# Minibinder design against a Bacteroidota zinc finger DksA/TraR C4-type domain-containing protein

Target sequence: MDNQEVIDKIRAEIEKTEAQIIHYRELTKPISPENAIGRVSRMDAINNKSINESALRQAEQKFKSLKKVFEKAGSEDFGICVRCKKPIPVGRLMIRPESLLCVNCAQ

Starting binder: GRLSREEVEKQASEALDDMVRIIMGEARPLIRQGASPEAIAELIRDRTEEYMDSFLSFLFRRLRRLQ

Predicted starting complex, target first:
């Protein structure tokens, strides 16, 4: 199957994930006392911050994984399961391009 | 390259099965922790929408290469 299709998907996901990281970093900045007036209540701000911090951590982890698989582009082990060394199906890579395991090893 | 009908059907079926396994793997911790049905349904809906877009793009590209 066409490695270029998967490489293009990885590039698109890196851009999307990078934008998400920027977005969530802005949403997780400390709320200063001067800026609390006219915004959400303190309780809502604490709850939203926790949710957004979790989303930020997940996006950062995904970004790291995407960069790792992108670095493998063009190498012999690109798209190869790190455990069993068999090819990862292209459909799996197009759905989750940061995948390091084939279907069987991921179960 | 061109693809046979059998190959397109096989790849599409396998990708769809994998998508279901991925979604349920993401939902399983919430189920085990006793999260509300609403939270579980929302997760499944959100993940399904995102992964369906990727699957349909993958399928469309295979259909254009059909012999």
């Amino acid at each position: 199957m066409d490695n270029q299709e998967v490489i293009d998907k990885i590039r698109a996901e890196i851009e999307k994930t990078e934008a998400q990281i920027i977005h969530y970093r802005e949403l997780t900045k400390p709320i200063s006392p001067e800026n609390a007036i006219g915004r959400v209540s303190r309780m809502d701000a604490i709850n939203n911050k926790s949710i957004n911090e979790s989303a930020l951590r997940q996006a950062e982890q995904k970004f790291k994984s995407l960069k790792k698989v992108f670095e493998k582009a063009g190498s012999e082990d690109f798209g190869i399961c790190v455990r069993c060394k068999k090819p990862i199906p292209v459909g799996r890579l197009m759905i989750r391009p940061e995948s390091l395991l084939c279907v069987n090893c991921a179960q | 390259g061109r693809l046979s009908r059998e190959e397109v059907e096989k790849q599409a079926s396998e990708a769809l099965d994998d998508m279901v396994r991925i979604i349920m793997g993401e939902a399983r911790p919430l189920i085990r922790q006793g999260a509300s049905p609403e939270a579980i349904a929302e997760l499944i809906r959100d993940r399904t929408e995102e992964y369906m877009d990727s699957f349909l793009s993958f399928l469309f590209r295979r259909l254009r290469r059909l012999q």

All structures and changes in binding described here are computed predictions, not measurements.

## Asp18 to Glu, Met19 to Glu, Phe58 to Gln, Arg62 to Met

This candidate scores far below the starting design, which is the first incumbent, and cannot be placed reliably on the target. In the incumbent's second helix, Phe58 rests on target Val90, Gly91 and Met94, and Arg62 pairs with target Glu5. Losing that nonpolar cover and salt bridge may matter, but the first-helix changes could also contribute.

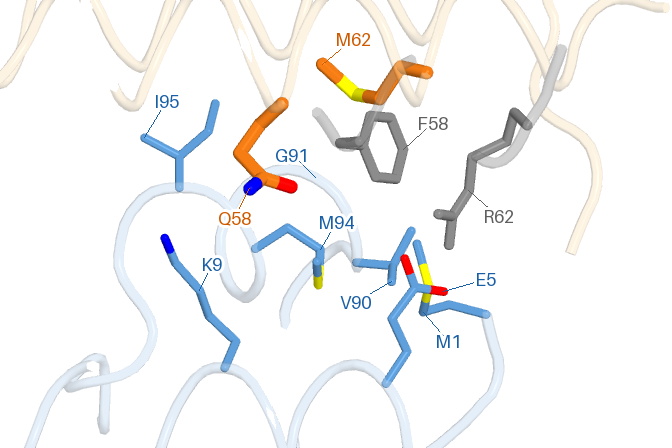
Phe58 to Gln and Arg62 to Met near target Glu5, Val90, Gly91 and Met94, with old side chains gray, new ones orange and target residues blue. In every panel, a dashed line is a polar contact in that particular model; some don't hold up in repeat predictions, and the text doesn't count them.

## Ala15 to Asn, Asp18 to Lys, Arg21 to Ile, Glu50 to Gln

Together these are predicted to be very damaging, and no dependable binding mode emerges. Lys18 puts a positive charge where Asp18 pairs with target Arg92, while Gln50 gives up the charge that pairs with target Lys16. Asn15 may also crowd target Gly91.

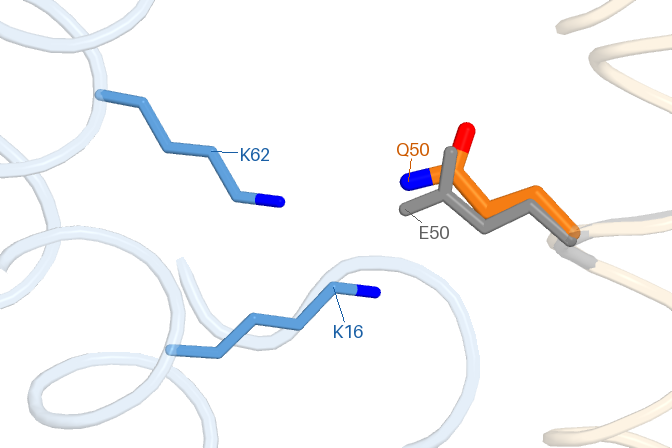
Glu50 to Gln, overlaid on the incumbent's pose, with target Lys16 and Lys62.

## Arg65 to Glu

The change is predicted to be harmless, but brings no gain and is not kept. Near the end of the second helix, Arg65 only grazes target Met1 and Glu65 finds no lasting partner, so charge here seems unimportant.

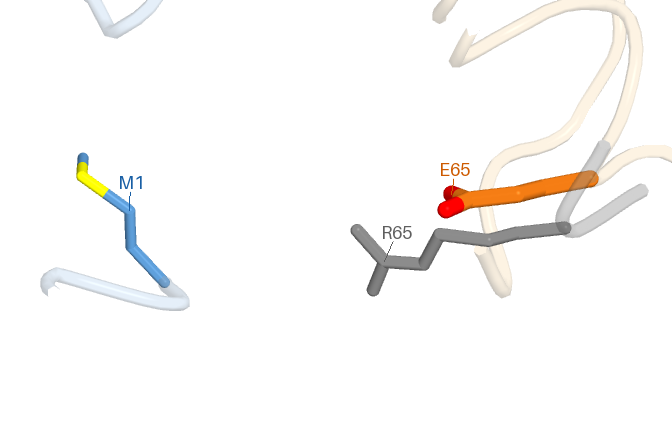
Arg65 to Glu beside target Met1.

## Asp18 to Leu, Glu50 to Trp, Arg62 to Tyr, Arg65 to Val

This candidate is much less likely to bind, by the model, and its placement is uncertain. Uncharged side chains at 18, 50 and 62 cannot make the incumbent's salt bridges to target Arg92, Lys16 and Glu5, though their separate costs are unknown.

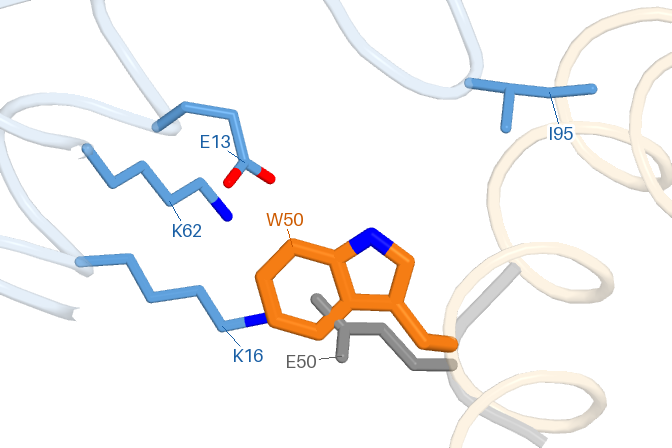
Glu50 to Trp, overlaid on the incumbent's pose, with target Glu13, Lys16 and Lys62.

## Asp18 to Ala

This first-helix change is expected to enhance affinity, and the candidate becomes the incumbent. Ala18 loses the salt bridge to target Arg92 but still lies against it. Binder Arg21 now packs against target Val103, and binder Ile22 against target Arg92 and Ile95. A smaller side chain probably lets the helix settle closer, which outweighs the lost charge pair.

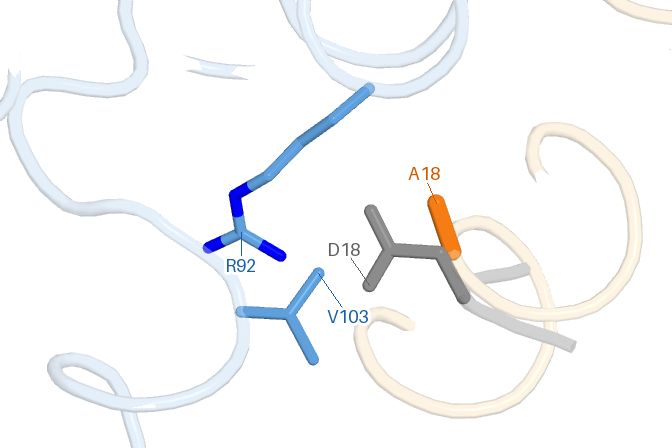
Asp18 to Ala with target Arg92 and Val103.

## Ile23 to Val, Tyr51 to Leu

The pair is predicted to be tolerated, scoring level with the incumbent, which stays. Position 23 has no persistent target contact either way, and Leu51 only brushes target Ile95, where Tyr51 packs. The binder shifts: its Gln11 and Glu14 reach the target's Val90, Pro89 and Gly91, while its Ala18 and Ile22 leave target Arg92. These gains and losses apparently cancel.

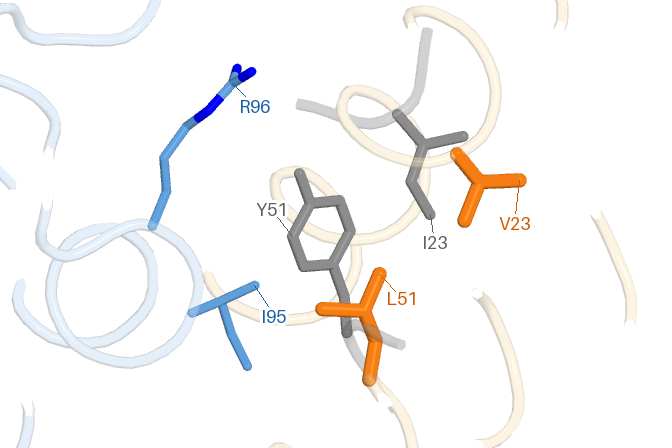
Tyr51 to Leu and Ile23 to Val with target Ile95 and Arg96.

## Ala15 to Tyr, Arg21 to Phe, Glu50 to Gln, Phe58 to Ser

The combination scores far below the incumbent, with no trustworthy docked structure. Tyr15 may be too large for the place Ala15 occupies against target Gly91. Ser58 is too short to replace the ring over target Val90 and Met94, and Gln50 forfeits salt bridges to target Lys16 and Lys62.

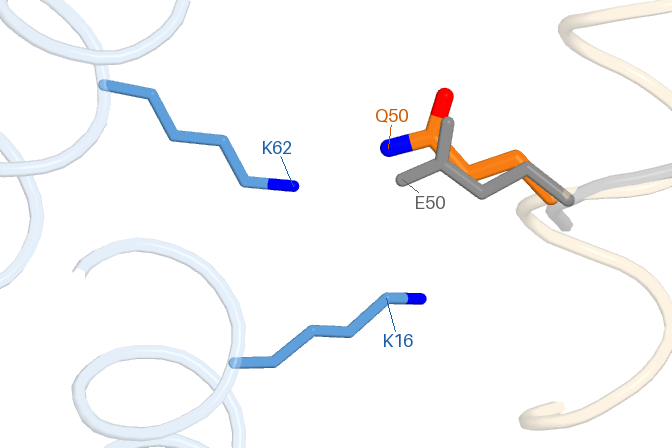
Glu50 to Gln, superimposed on the incumbent's pose, with target Lys16 and Lys62.

## Tyr51 to Leu, Ser54 to Trp

These second-helix changes are predicted to be very harmful, leaving the binder's position unresolved. Since Leu51 is tolerated in an earlier candidate, Trp54 is the likelier cause. Ser54 hydrogen-bonds to target Lys9 and sits against target Ile95, where an indole may not fit.

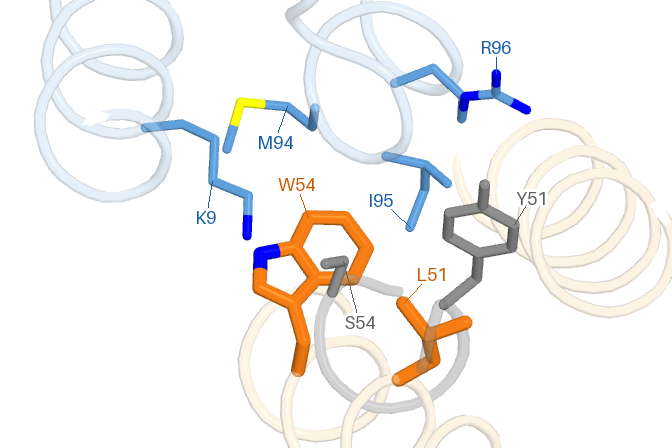
Ser54 to Trp and Tyr51 to Leu with target Lys9, Met94 and Ile95.

## Glu14 to Asp, Arg21 to Glu, Ile22 to Thr, Ala39 to Lys

This candidate is much more likely to bind, by the model, and takes over as the incumbent. Where Arg21 packs against target Val103, Glu21 forms salt bridges with target Arg92 and Arg96. Thr22 trades the nonpolar contacts of Ile22 for a hydrogen bond to that same Arg96.

Positions 14 and 39, previously without stable partners, also engage: Asp14 meets target Pro89, and Lys39 hydrogen-bonds to target Asn48 and rests on target Ile51. The binder moves, bringing its Ala18 against target Ile95 and Arg96 but breaking its Ser54 bond to target Lys9. Better charge matching with the target's arginines is a plausible explanation, although no change is tested alone.

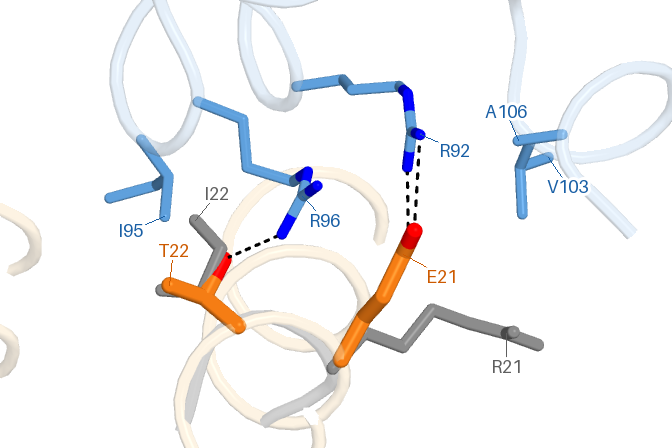
Arg21 to Glu and Ile22 to Thr with target Arg92, Ile95 and Arg96, the old binder overlaid on the new pose.

## Ala15 to Leu, Glu21 to Phe, Glu50 to Arg, Phe55 to Leu

The set is expected to reduce affinity sharply, and the model finds no convincing complex. Phe21 cannot form salt bridges with the target's arginines, Arg50 would face the like charge of target Lys16, and Leu15 adds bulk against target Gly91 and Ile95. Any of these could contribute.

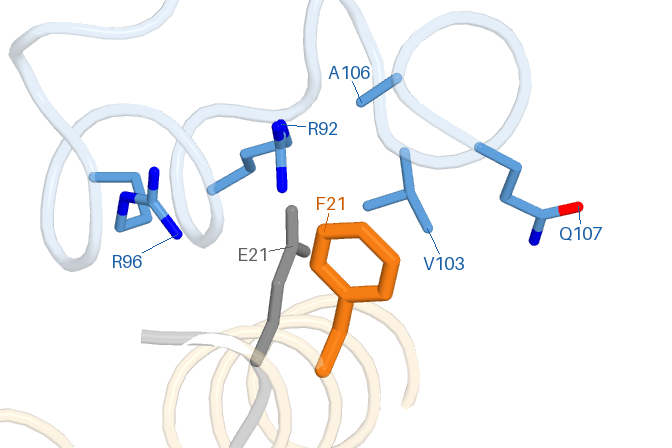
Glu21 to Phe with target Arg92 and Arg96.

## Ala18 to Gly, Glu21 to Asn, Glu50 to Leu, Arg61 to Pro

Predicted to be severely damaging, this candidate also lacks a well-defined pose. It removes the charges that pair with target Arg92, Arg96, Lys16 and Glu5, along with the methyl group at 18. Glycine and proline also tend to destabilize helices, and here each helix receives one.

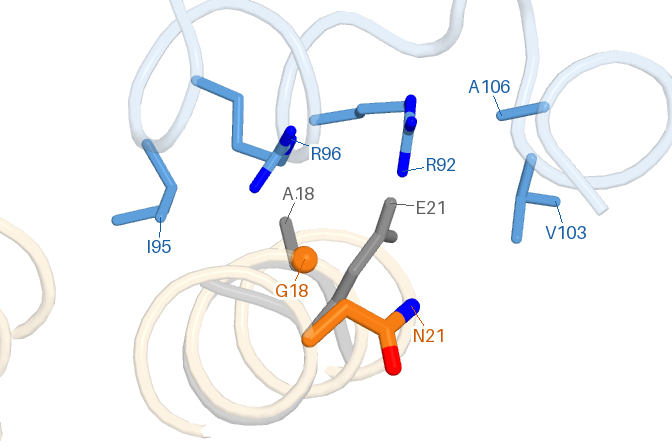
Glu21 to Asn and Ala18 to Gly, overlaid on the incumbent's pose, with target Arg92, Ile95 and Arg96.

## Ala18 to Trp

The candidate scores far below the incumbent. Trp18 reaches target Pro89, Gly91, Arg92 and Val103 but gives up Ile95 and Arg96, and binder Gln11, Asp14 and Ala15 lose their packing on target residues 89 to 91. The ring seems to prop the first helix away, consistent with the earlier gain from shrinking this side chain.

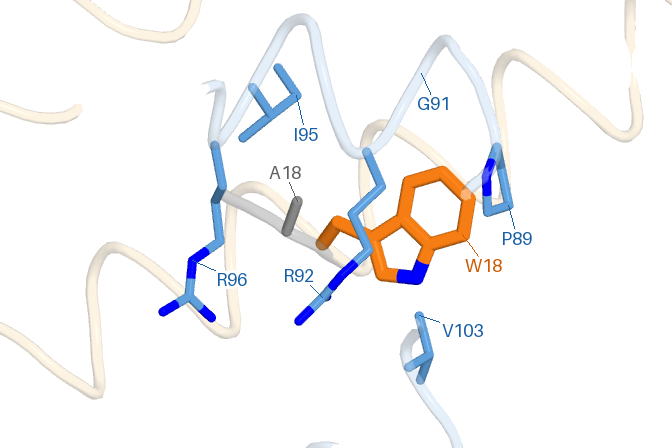
Ala18 to Trp with target Pro89, Gly91, Arg92 and Val103.

## Asp14 to Gln, Ala15 to Asn, Glu21 to Gln, Gly25 to Ser

With these first-helix changes the binder is far less likely to bind, by the model, and has no reliable placement. Gln21 keeps the shape of Glu21 without its charge, and larger residues at 14 and 15 may disturb the fit against target Pro89 and Gly91.

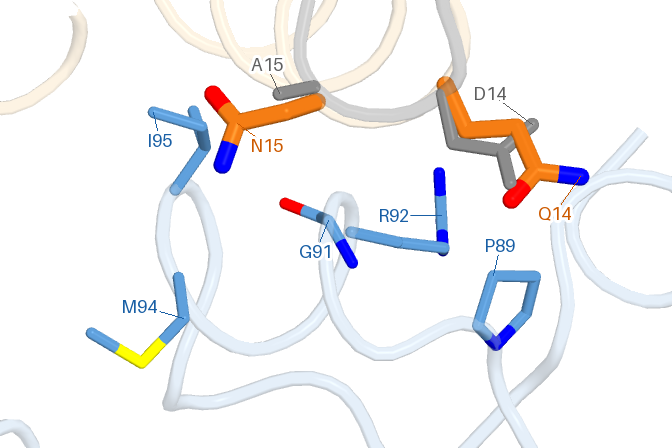
Ala15 to Asn and Asp14 to Gln, overlaid on the incumbent's pose, with target Pro89, Gly91 and Ile95.

## Glu26 to Asp, Glu50 to Leu

The pair is predicted to be harmful. Glu26, in the first helix, packs against target Gln58 and makes a backbone hydrogen bond with it, whereas the shorter Asp26 hardly reaches it. Leu50 loses the salt bridge to target Lys16 and finds no replacement. Renewed contacts from binder Ser54 to target Lys9 and binder Phe58 to target Val90 apparently do not compensate.

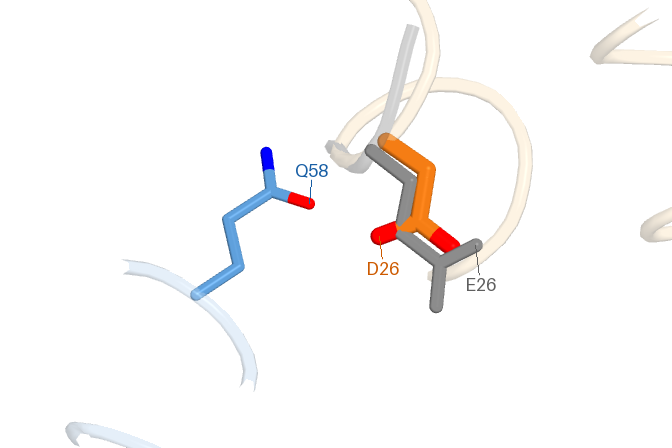
Glu26 to Asp beside target Gln58.

## Gln33 to Ala, Tyr51 to Leu

These changes are predicted to be advantageous and are carried forward into a new incumbent. Gln33, late in the first helix, hydrogen-bonds to target Ser50; Ala33 keeps a bond through the backbone and also packs against target Ile51. Binder Leu51 again only skims target Ile95.

Binder Leu30 gains contact with target Ser54, and binder Ser54 and Phe58 regain target Lys9 and Val90, while binder Lys39 loses its partners. Given the earlier neutral result with Leu51, a closer fit at Ala33 may be responsible, but it is not isolated.

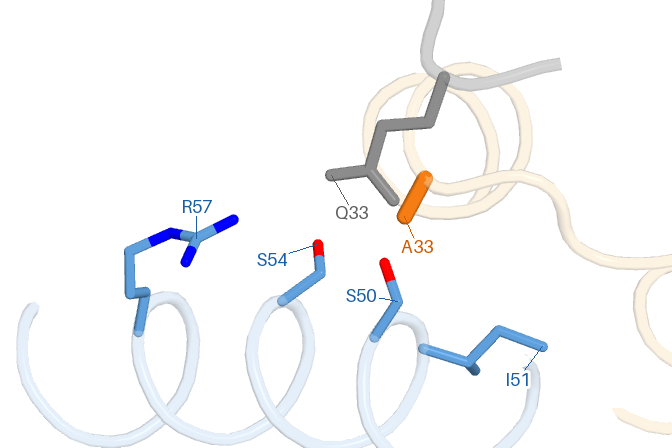
Gln33 to Ala with target Ser50, Ile51 and Ser54.

## Leu51 to Trp

The change is expected to reduce affinity greatly. Like Leu51, Trp51 makes only glancing contact with target Ile95, and binder Leu30 loses its packing on target Ser54. These small differences do not explain so large a drop.

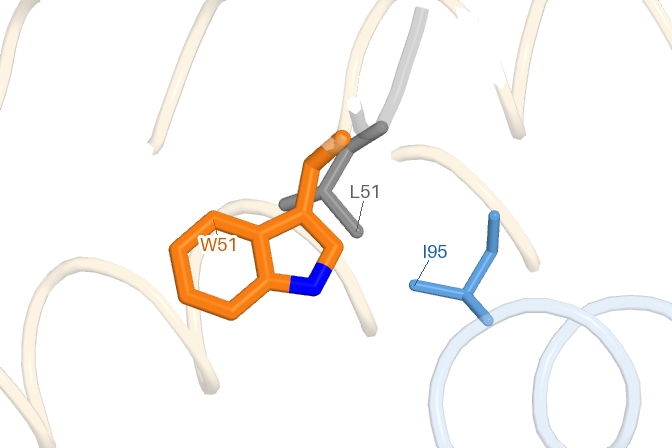
Leu51 to Trp beside target Ile95.

## Ser4 to Thr, Ile40 to Val

This conservative pair is predicted to be harmless, and without an improvement the incumbent stands. Neither position, in the N-terminal loop and second helix respectively, holds a target contact before or after. Binder Leu30 slips off target Ile51 at no evident cost.

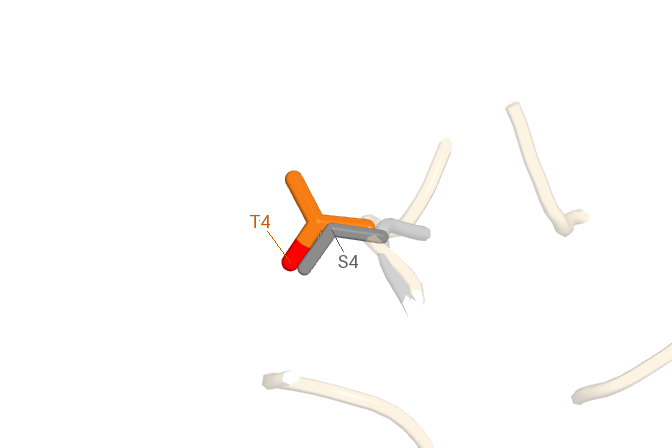
Ser4 to Thr, with no target residue near enough to draw.

## The resulting design

The best design overall is the Gln33 to Ala, Tyr51 to Leu candidate, which also inherits Asp14, Ala18, Glu21, Thr22 and Lys39. It scores far above the start, and its interface is modelled with confidence.

Final binder: GRLSREEVEKQASDALDAMVETIMGEARPLIRAGASPEKIAELIRDRTEELMDSFLSFLFRRLRRLQ

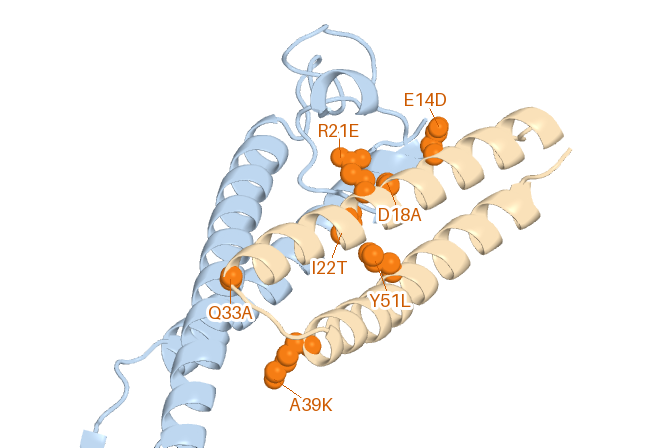
The final complex, with the target pale blue, the binder pale orange and side chains that differ from the start as orange spheres.

## What the predictions favor

The target's stretch from Pro89 to Arg96 anchors the modelled interface. Against it, the predictions favor a small side chain at binder position 18, where alanine beats both aspartate and tryptophan. They also favor Ala15 against target Gly91, Phe58 over target Val90, Gly91 and Met94, and acidic Glu21 with hydrogen-bonding Thr22 facing the target's arginines, though these preferences rest on combined changes.

Elsewhere, the favored design sets binder Leu30 and Ala33 against target Ile51, and binder Glu26 against target Gln58. Its second helix matches the target's charges, with Glu50 opposite target Lys16, small polar Ser54 opposite target Lys9, and Arg61 and Arg62 opposite target Glu5.

The predictions argue against tryptophan at binder positions 18 and 51, and probably against bulk at 15 and 54 or removing the acids at 21 and 50. Peripheral positions 4, 23, 40 and 65 accept the changes tried without a predicted gain.